# Designing a minibinder against a Roadblock/LAMTOR2 domain protein

The target is a Roadblock/LAMTOR2 domain-containing protein from Algoriphagus.

Target sequence: MNNTQENQTSLYTNLRKRALGITADQIESPSSISESKVFGVMIDWELEEGLASLVAYLSGDASIYLSKGGGIIGGGNFQNVRNEVFSLLEMAQGLIEKATKIEEIPFPEKGACRIMLFTKQGFYCLEEKSEELTSTNSKWGSFLSQAKKVHQSLVESQKEQDINLKN

Starting binder sequence: MEESLEDILRWMYESLEELKNGKGRIILSVNENSPLGRIVLEKLELAKEAIDEDQKFEVRIYDGNDLVKIIE

This is the structural model for those sequences.
């Protein structure tokens, strides 16, 4: 039901909605993906500075975008990014046993880190609350360290492109 | 010594902020072959509305490694 005025959606909200809507059939090798295979992962987190998302797919593609604008969309053309993405998804497969299957994708809670795992059977979710984010004993530590490597490879690739533009 | 989850996430956020160089420009690098990249191309008006008028916003559009277009 729409009245005379509709709420506008941000670019961040649209990107997140579309990333959650990408299906296994849209990934380069969709016919070989089993029902429980993790073909994509999204990591949402909110810090005082703003909300951020990293998303990666079995195709090797990865994107990072910020609620306040900016990001790197479609970084899978860089081989170092692809390699880190494949490693991340392999680790994500191991997280599914600790995740909760969900029917609807929640918006991130303030001060939380949320990991969504994409499968043909639906979405699985892991959430780390704010008090656990300061812990050094998180069982998700190696997974998020790998996510940092994906993120770092994207940033490094962007910096290399910036240098080439200056020349 | 030990790196918390918050430390990792904050570093990831801050490293993106460092890409904004000293001119206060926000850069969005987009590969047009990516499904999410096509969303940016379709929603450029929303991207401009999300940015303060005092901050410049630049979209760099790539085909693979080739820069195809810059939109300001």
């Amino acid at each position: 039901m729409n009245n005379t005025q509709e709420n506008q959606t941000s670019l961040y909200t649209n990107l997140r909605k579309r990333a959650l809507g990408i299906t296994a059939d849209q990934i380069e090798s969709p016919s070989s993906i089993s029902e429980s295979k993790v073909f994509g992962v999204m990591i949402d987190w909110e810090l005082e500075e703003g909300l951020a998302s990293l998303v990666a797919y079995l195709s090797g593609d990865a994107s990072i975008y910020l609620s306040k604008g900016g990001g790197i969309i479609g970084g899978g053309n860089f081989q170092n990014v692809r390699n880190e993405v494949f490693s991340l998804l392999e680790m994500a497969q191991g997280l599914i046993e600790k995740a909760t299957k969900i029917e609807e994708i929640p918006f991130p809670e303030k001060g939380a880190c949320r990991i969504m795992l994409f499968t043909k059977q639906g979405f699985y979710c892991l959430e780390e609350k704010s008090e656990e984010l300061t812990s050094t004993n998180s069982k998700w530590g190696s997974f998020l360290s790998q996510a940092k490597k994906v993120h770092q490879s994207l940033v490094e690739s962007q910096k290399e492109q910036d240098i080439n533009l200056k020349n | 010594m030990e790196e918390s989850l918050e430390d990792i996430l904050r570093w990831m956020y801050e490293s993106l902020e460092e890409l904004k160089n000293g001119k206060g420009r926000i850069i969005l690098s987009v590969n047009e072959n990516s499904p999410l990249g096509r969303i940016v191309l379709e929603k450029l008006e929303l991207a401009k509305e999300a940015i303060d008028e005092d901050q410049k916003f630049e979209v760099r559009i790539y085909d693979g490694n080739d820069l195809v277009k810059i939109i300001e």

Every structure and outcome here is a computational prediction, with no experimental test behind it.

## Loops and helix 1

The first mutant carries the binder substitutions D52P and E53P, and is expected to enhance affinity. Neither loop residue had a steady contact, but P52 now rests against the target's T4. Proline restricts backbone motion, so a stiffer loop may also contribute. This mutant becomes the template, the best design so far and the one on which further substitutions are made.

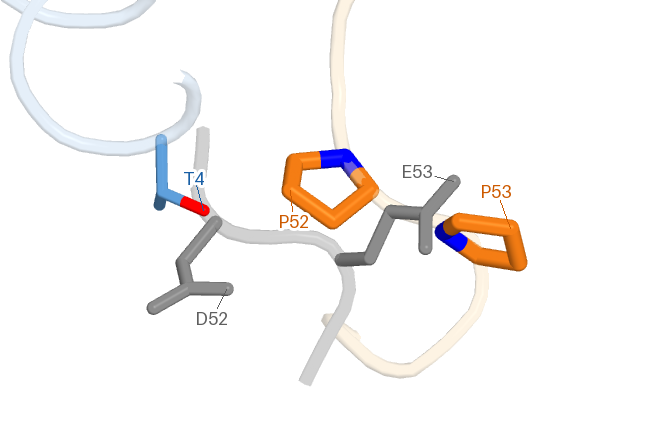
D52P and E53P near the target's T4, with the old binder overlaid on the new pose, old side chains in gray, new ones in orange and target residues in blue. Throughout, dashed lines are the polar contacts of just the one model drawn; the discussion ignores those that don't recur across predictions.

R10D with Y62N is predicted to weaken binding. In helix 1, R10 packed against the target's L47 and formed a salt bridge with its E49; aspartate reverses the charge and does neither. On strand 2, Y62 hydrogen-bonded to the target's Q158 and lay against its Q161, which the shorter asparagine only grazes.

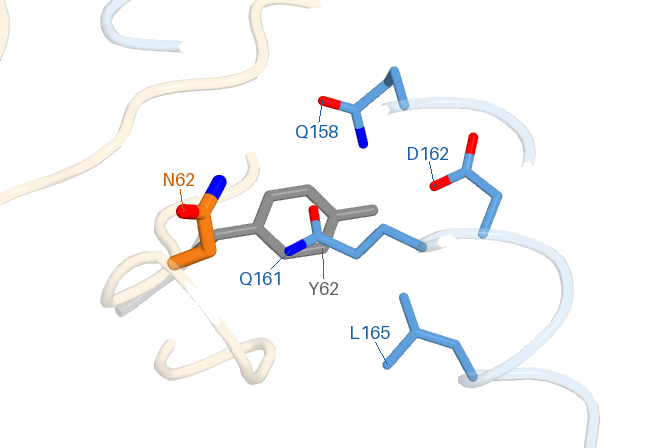
Y62N beside the target's Q158, Q161, D162 and L165.

For L9I, M12F and Y13N together, predicted binding is much weaker, and no reliable pose emerges. In the template, L9 and M12 share the target's W45, while Y13 covers its E49, G50, A52 and L66. Reshaping so much of this helix face probably spoils the fit.

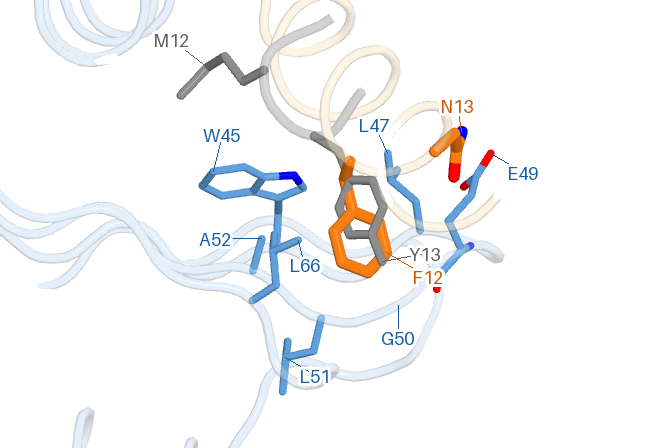
M12F and Y13N placed on the template's pose, near the target's W45, E49 and L66.

## The strands and neighbouring helices

Combining I27A and L36V is expected to hurt greatly, leaving the binder's placement uncertain. I27 pairs its backbone with the target's G71, and L36 in helix 2 packs against the target's R18, A19 and I73. Alanine can still make backbone hydrogen bonds, so lost hydrophobic bulk is the likelier cause.

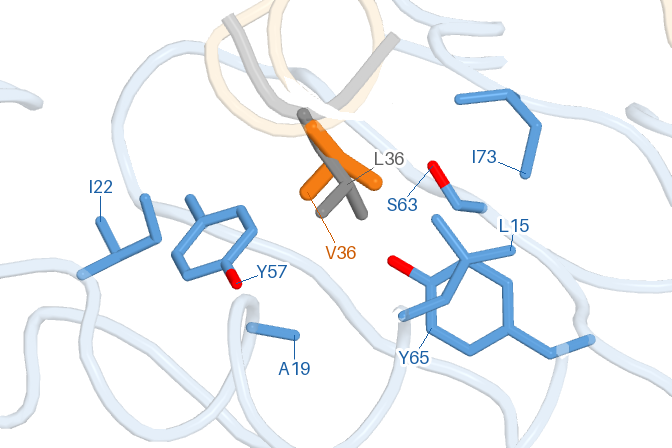
L36V among the target's L15, A19, I22 and I73.

The predicted effect of W11S, S34K and Y62K is strongly negative, again without a dependable complex. The mutant removes aromatic rings that lay against the target's K148, H151 and Q152 (W11) and its Q161 (Y62). It also puts a long lysine where S34 hydrogen-bonded to the target's D61. Any of these could be responsible.

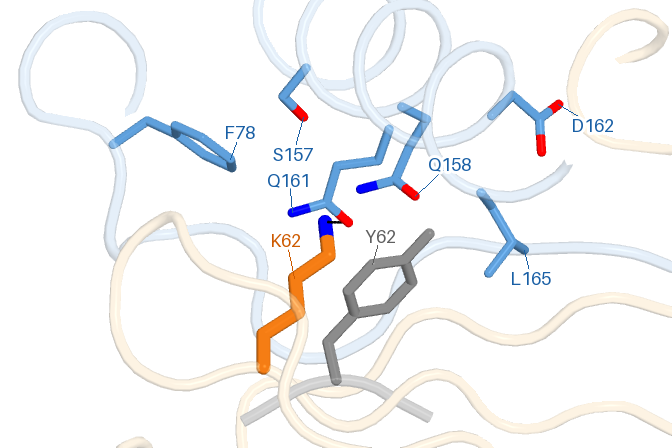
Y62K near the target's Q158, Q161 and D162.

E3W plus V40T is expected to reduce affinity sharply, and the binding mode is unresolved. Tryptophan cannot replace the salt bridge from E3 to the target's K148. Threonine has valine's shape, but brings a hydroxyl to a position that made a nonpolar contact with the target's L15.

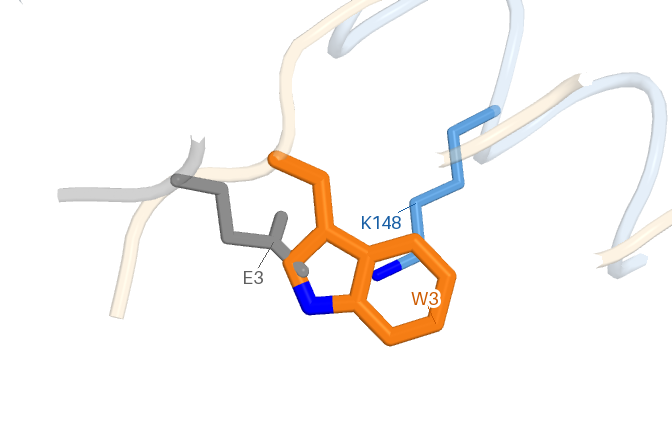
E3W placed on the template's pose, beside the target's K148.

With M12T and Y62T, predicted binding is weaker and the pose doubtful. M12 reached the target's W45, K148 and H151. A short, branched threonine probably cannot span that surface, or stand in for the ring at position 62.

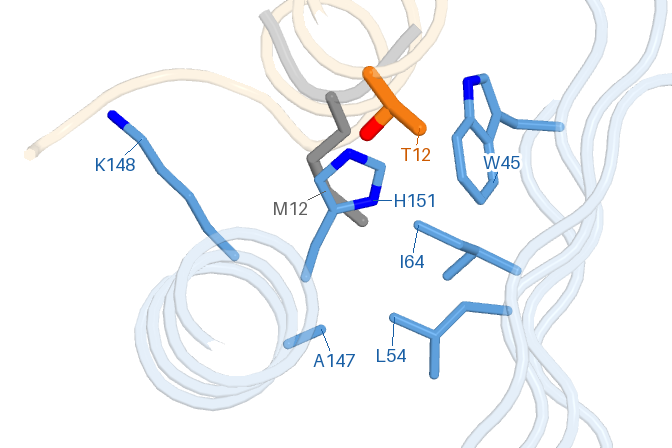
M12T placed on the template's pose, near the target's W45, K148 and H151.

L16E, K43E and A47L leave predicted binding about the same. In helix 2, E43 turns a like-charge encounter with the target's R18 into a salt bridge, and position 47 moves from the target's L11 to its N14. However, E16 keeps only the target's L66 from a patch that included I64, G71 and I72, and backbone hydrogen bonds early in helix 1 disappear. Gains and losses may cancel, and the template is unchanged.

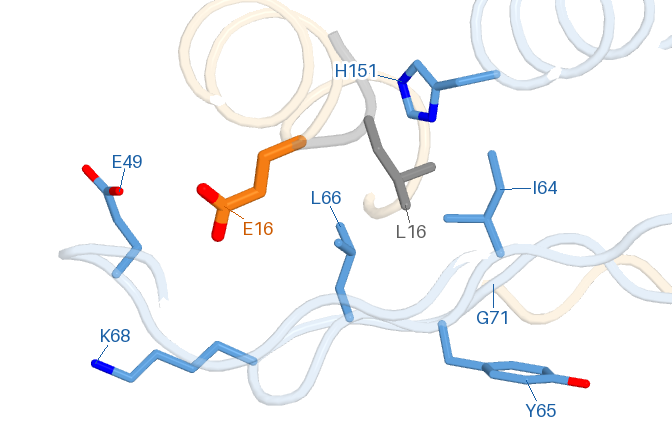
L16E near the target's I64, L66 and G71.

P35I, A50S and Y62W are predicted to strengthen binding greatly. Where proline had no steady partner, I35 packs against the target's I22 and Q26. S50 hydrogen-bonds to the target's backbone at N7 and L11. W62 gives up the hydrogen bond to the target's Q158, but its larger ring covers Q161 and L165. Each is a plausible contributor, and all three enter the template.

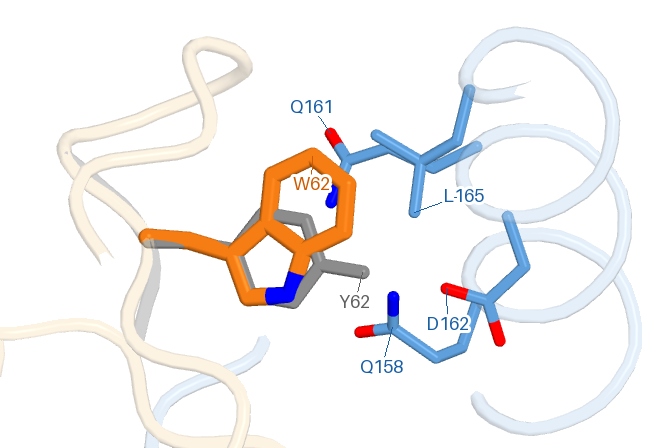
Y62W beside the target's Q158, Q161, D162 and L165.

## The N-terminus and the flanks of the helices

S4R with L19M is expected to hurt. S4 sat against the target's T134, whereas arginine only brushes that region, and the nearby binder residue E6 loses its hold on the target's L133. M19 keeps the target's I72 and V155, trading K159 for Q158. The contacts point more toward the N-terminus, though the substitutions are not separated.

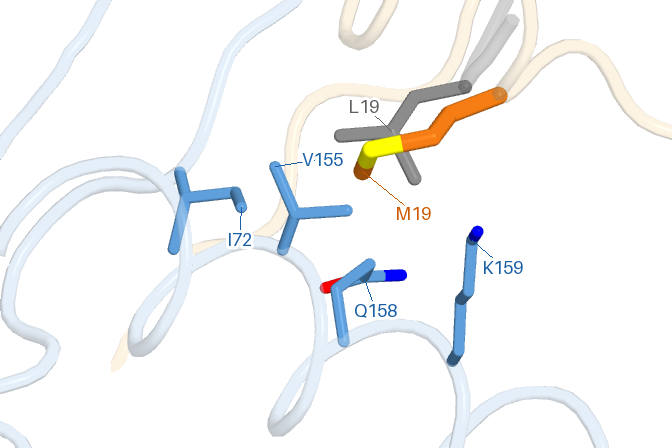
L19M among the target's I72, V155, Q158 and K159.

Predicted binding is far weaker for S4L and E6F, and the binder shifts. L4 finds no steady partner, while F6 moves from the target's L133 to its T134. The backbone hydrogen bonds to the target's L133 and the salt bridge to its K148 are lost. Added hydrophobic bulk seems a poor trade for these polar links.

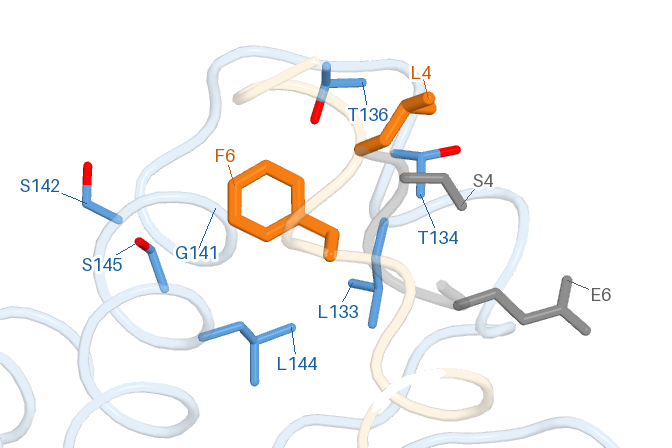
S4L and E6F near the target's L133 and T134, with the old binder overlaid on the new pose.

Shortening two side chains through E18D and L46V has a negative predicted effect. E18 only skimmed the target's K159, so little is directly lost there. L46 packed against the target's S10 and N14, whereas valine merely grazes its R18, suggesting that length matters at this point in helix 2.

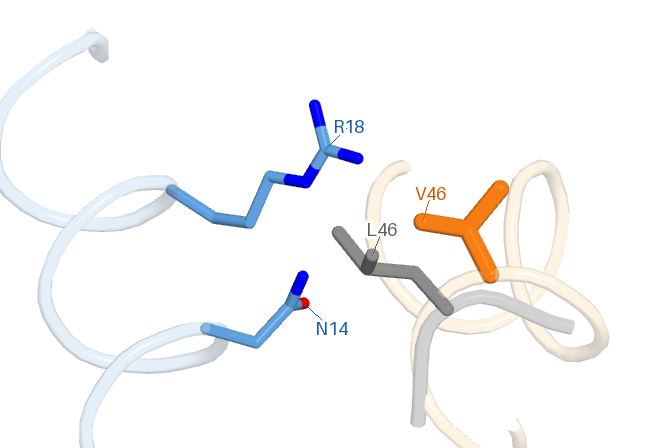
L46V near the target's N14 and R18, with the old binder overlaid on the new pose.

E2L and M12F are expected to reduce affinity. Position 2 is marginal both before and after. F12 retains the target's W45 and H151, but loses the contact with K148 and the hydrogen bond involving H151. A rigid ring may fit here less well than flexible methionine.

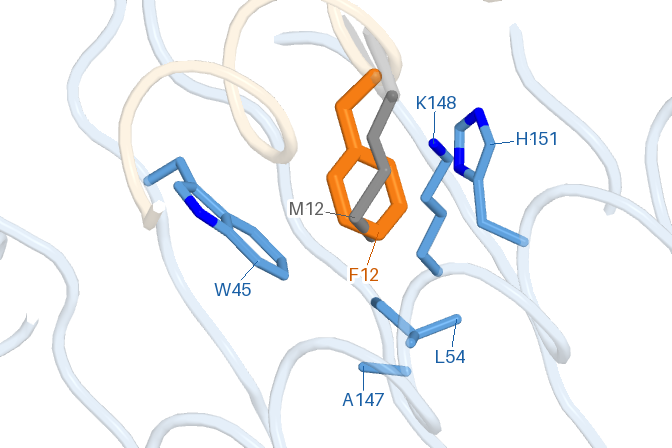
M12F among the target's W45, K148 and H151.

L46G with W62Q is predicted to weaken binding severely, and yields no trustworthy pose. Glycine removes the side chain that met the target's S10 and N14, and may destabilize helix 2. Glutamine lacks the broad ring that covered the target's Q161 and L165.

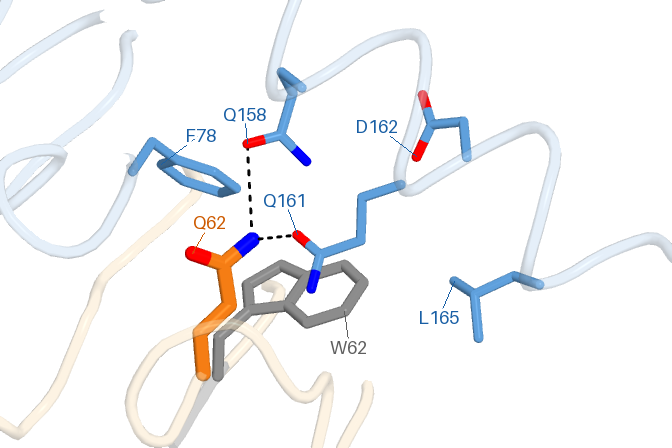
W62Q near the target's Q161 and L165.

For W11L, M12Y and K43N, the predicted effect is negative. Leucine at position 11 keeps the target's K148 but no longer reaches its H151 or Q152, and Y12 loses the same contacts as F12 did. N43 gains a hydrogen bond to the target's N14, apparently too little to compensate.

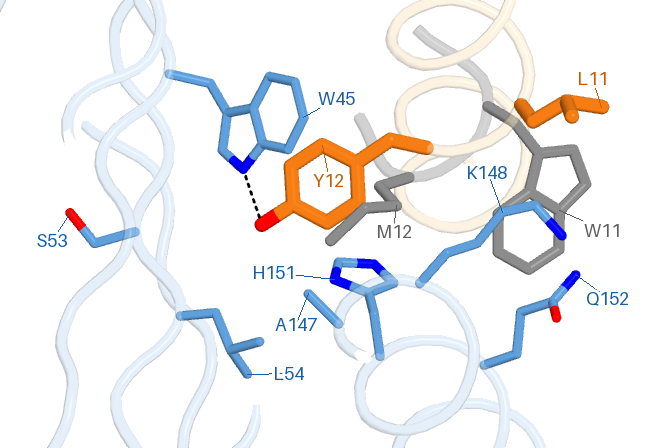
W11L and M12Y near the target's W45, K148, H151 and Q152.

E2D with S34M is expected to hurt considerably. D2 loses a faint contact with the target's T136. M34 spreads over the target's D61, G74, G76 and N77, but cannot make serine's hydrogen bond to D61, and several helix 2 contacts vanish. The larger side chain may act as a wedge.

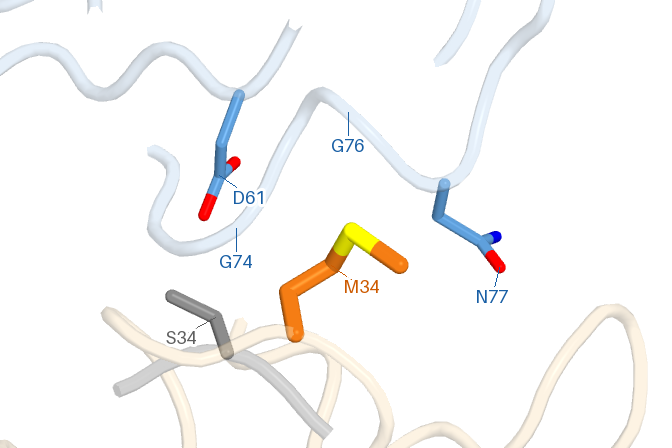
S34M against the target's D61, G74, G76 and N77.

## Along helix 1

L5H and M12S make predicted binding much weaker, with a shifted pose. L5 nestled among the target's E128, L133, S138 and L144, whereas histidine has no lasting contact. S12 leaves the target's W45 and only skims its L66, H151 and V155. The helix probably suffers from losing these nonpolar anchors.

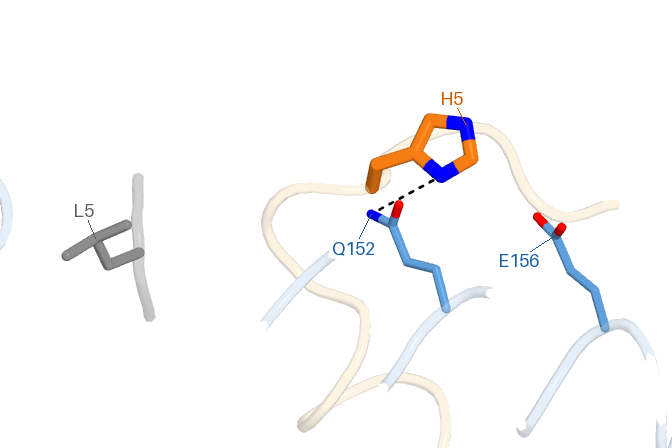
L5H near the target's Q152 and E156, with the old binder overlaid on the new pose.

L16H with E17G is expected to enhance affinity, and the pose moves. L16 packed against the target's I64 and L66; H16 instead meets its Q158 and pairs backbone with its G70. Position 17, formerly against the target's L66, now touches it only lightly. Elsewhere, the binder's L5 leaves the target's L133 for W45, and its E2 takes over the salt bridge to K148. Glycine's flexibility may let the helix settle differently, so the gain could reflect the whole rearrangement. This mutant becomes the template.

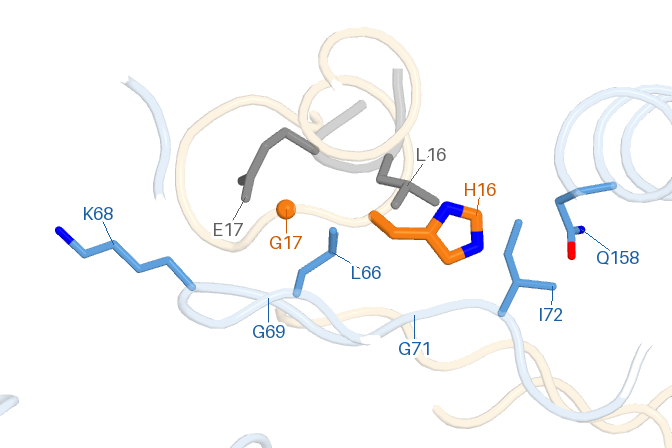
L16H and E17G near the target's L66, G69 and Q158, with the old binder overlaid on the new pose.

E3I, W11L and Y13E are predicted to weaken binding markedly, and the binder shifts again. In the template, Y13 packs along the target's L47, E49, G50, L51, L66 and K68, with hydrogen bonds to L51, S67 and K68. Glutamate loses most of this and brings its charge close to the target's E48. Position 11 leaves the target's V155, Q158 and K159 for K148, and I3 loses the hydrogen bond to that lysine.

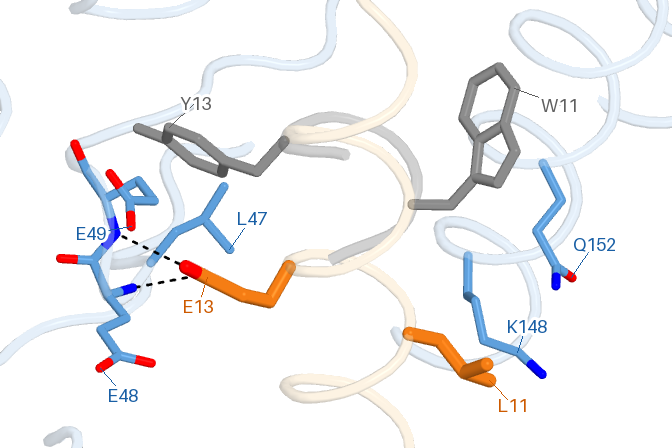
Y13E and W11L near the target's L47, E48, E49 and K148, with the old binder overlaid on the new pose.

## What the target wants from a binder

The best design combines L16H, E17G, P35I, A50S, D52P, E53P and Y62W. Its modelled interface is confident, and its predicted binding is much stronger than that of the starting binder.

Final binder sequence: MEESLEDILRWMYESHGELKNGKGRIILSVNENSILGRIVLEKLELAKESIPPDQKFEVRIWDGNDLVKIIE

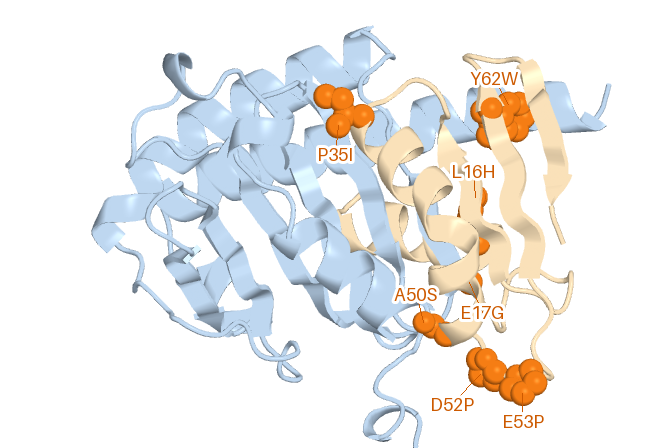
The final complex, with the target in pale blue, the binder in pale orange and side chains that differ from the start as orange spheres.

Because substitutions come in groups, preferences at single positions are inferences. On helix 1, the predictions favor nonpolar L5, I8 and L9 around the target's W45 and H151, flexible M12 against its I64, L66 and I72, and large aromatics at 11 and 13. They also favor complementary charges: an N-terminal glutamate for the target's K148, and R10 for its E49. H16 and G17 are favored as a pair.

Binder residues 27 to 31 pair their backbone with the target's G71 and I73. Beside this strand, the predictions favor a small hydrogen-bonding serine at 34 for the target's D61, hydrophobic side chains at 36, 40 and 46, and tryptophan at 62 over the target's Q161 and L165.

The changes to avoid are those that recur in mutants with weaker predicted binding: replacing M12 with a ring or a short polar residue, and removing the aromatic ring at 11, 13 or 62. The predictions also disfavor extra bulk at 4 or 34, and acidic side chains facing the target's E48 and E49.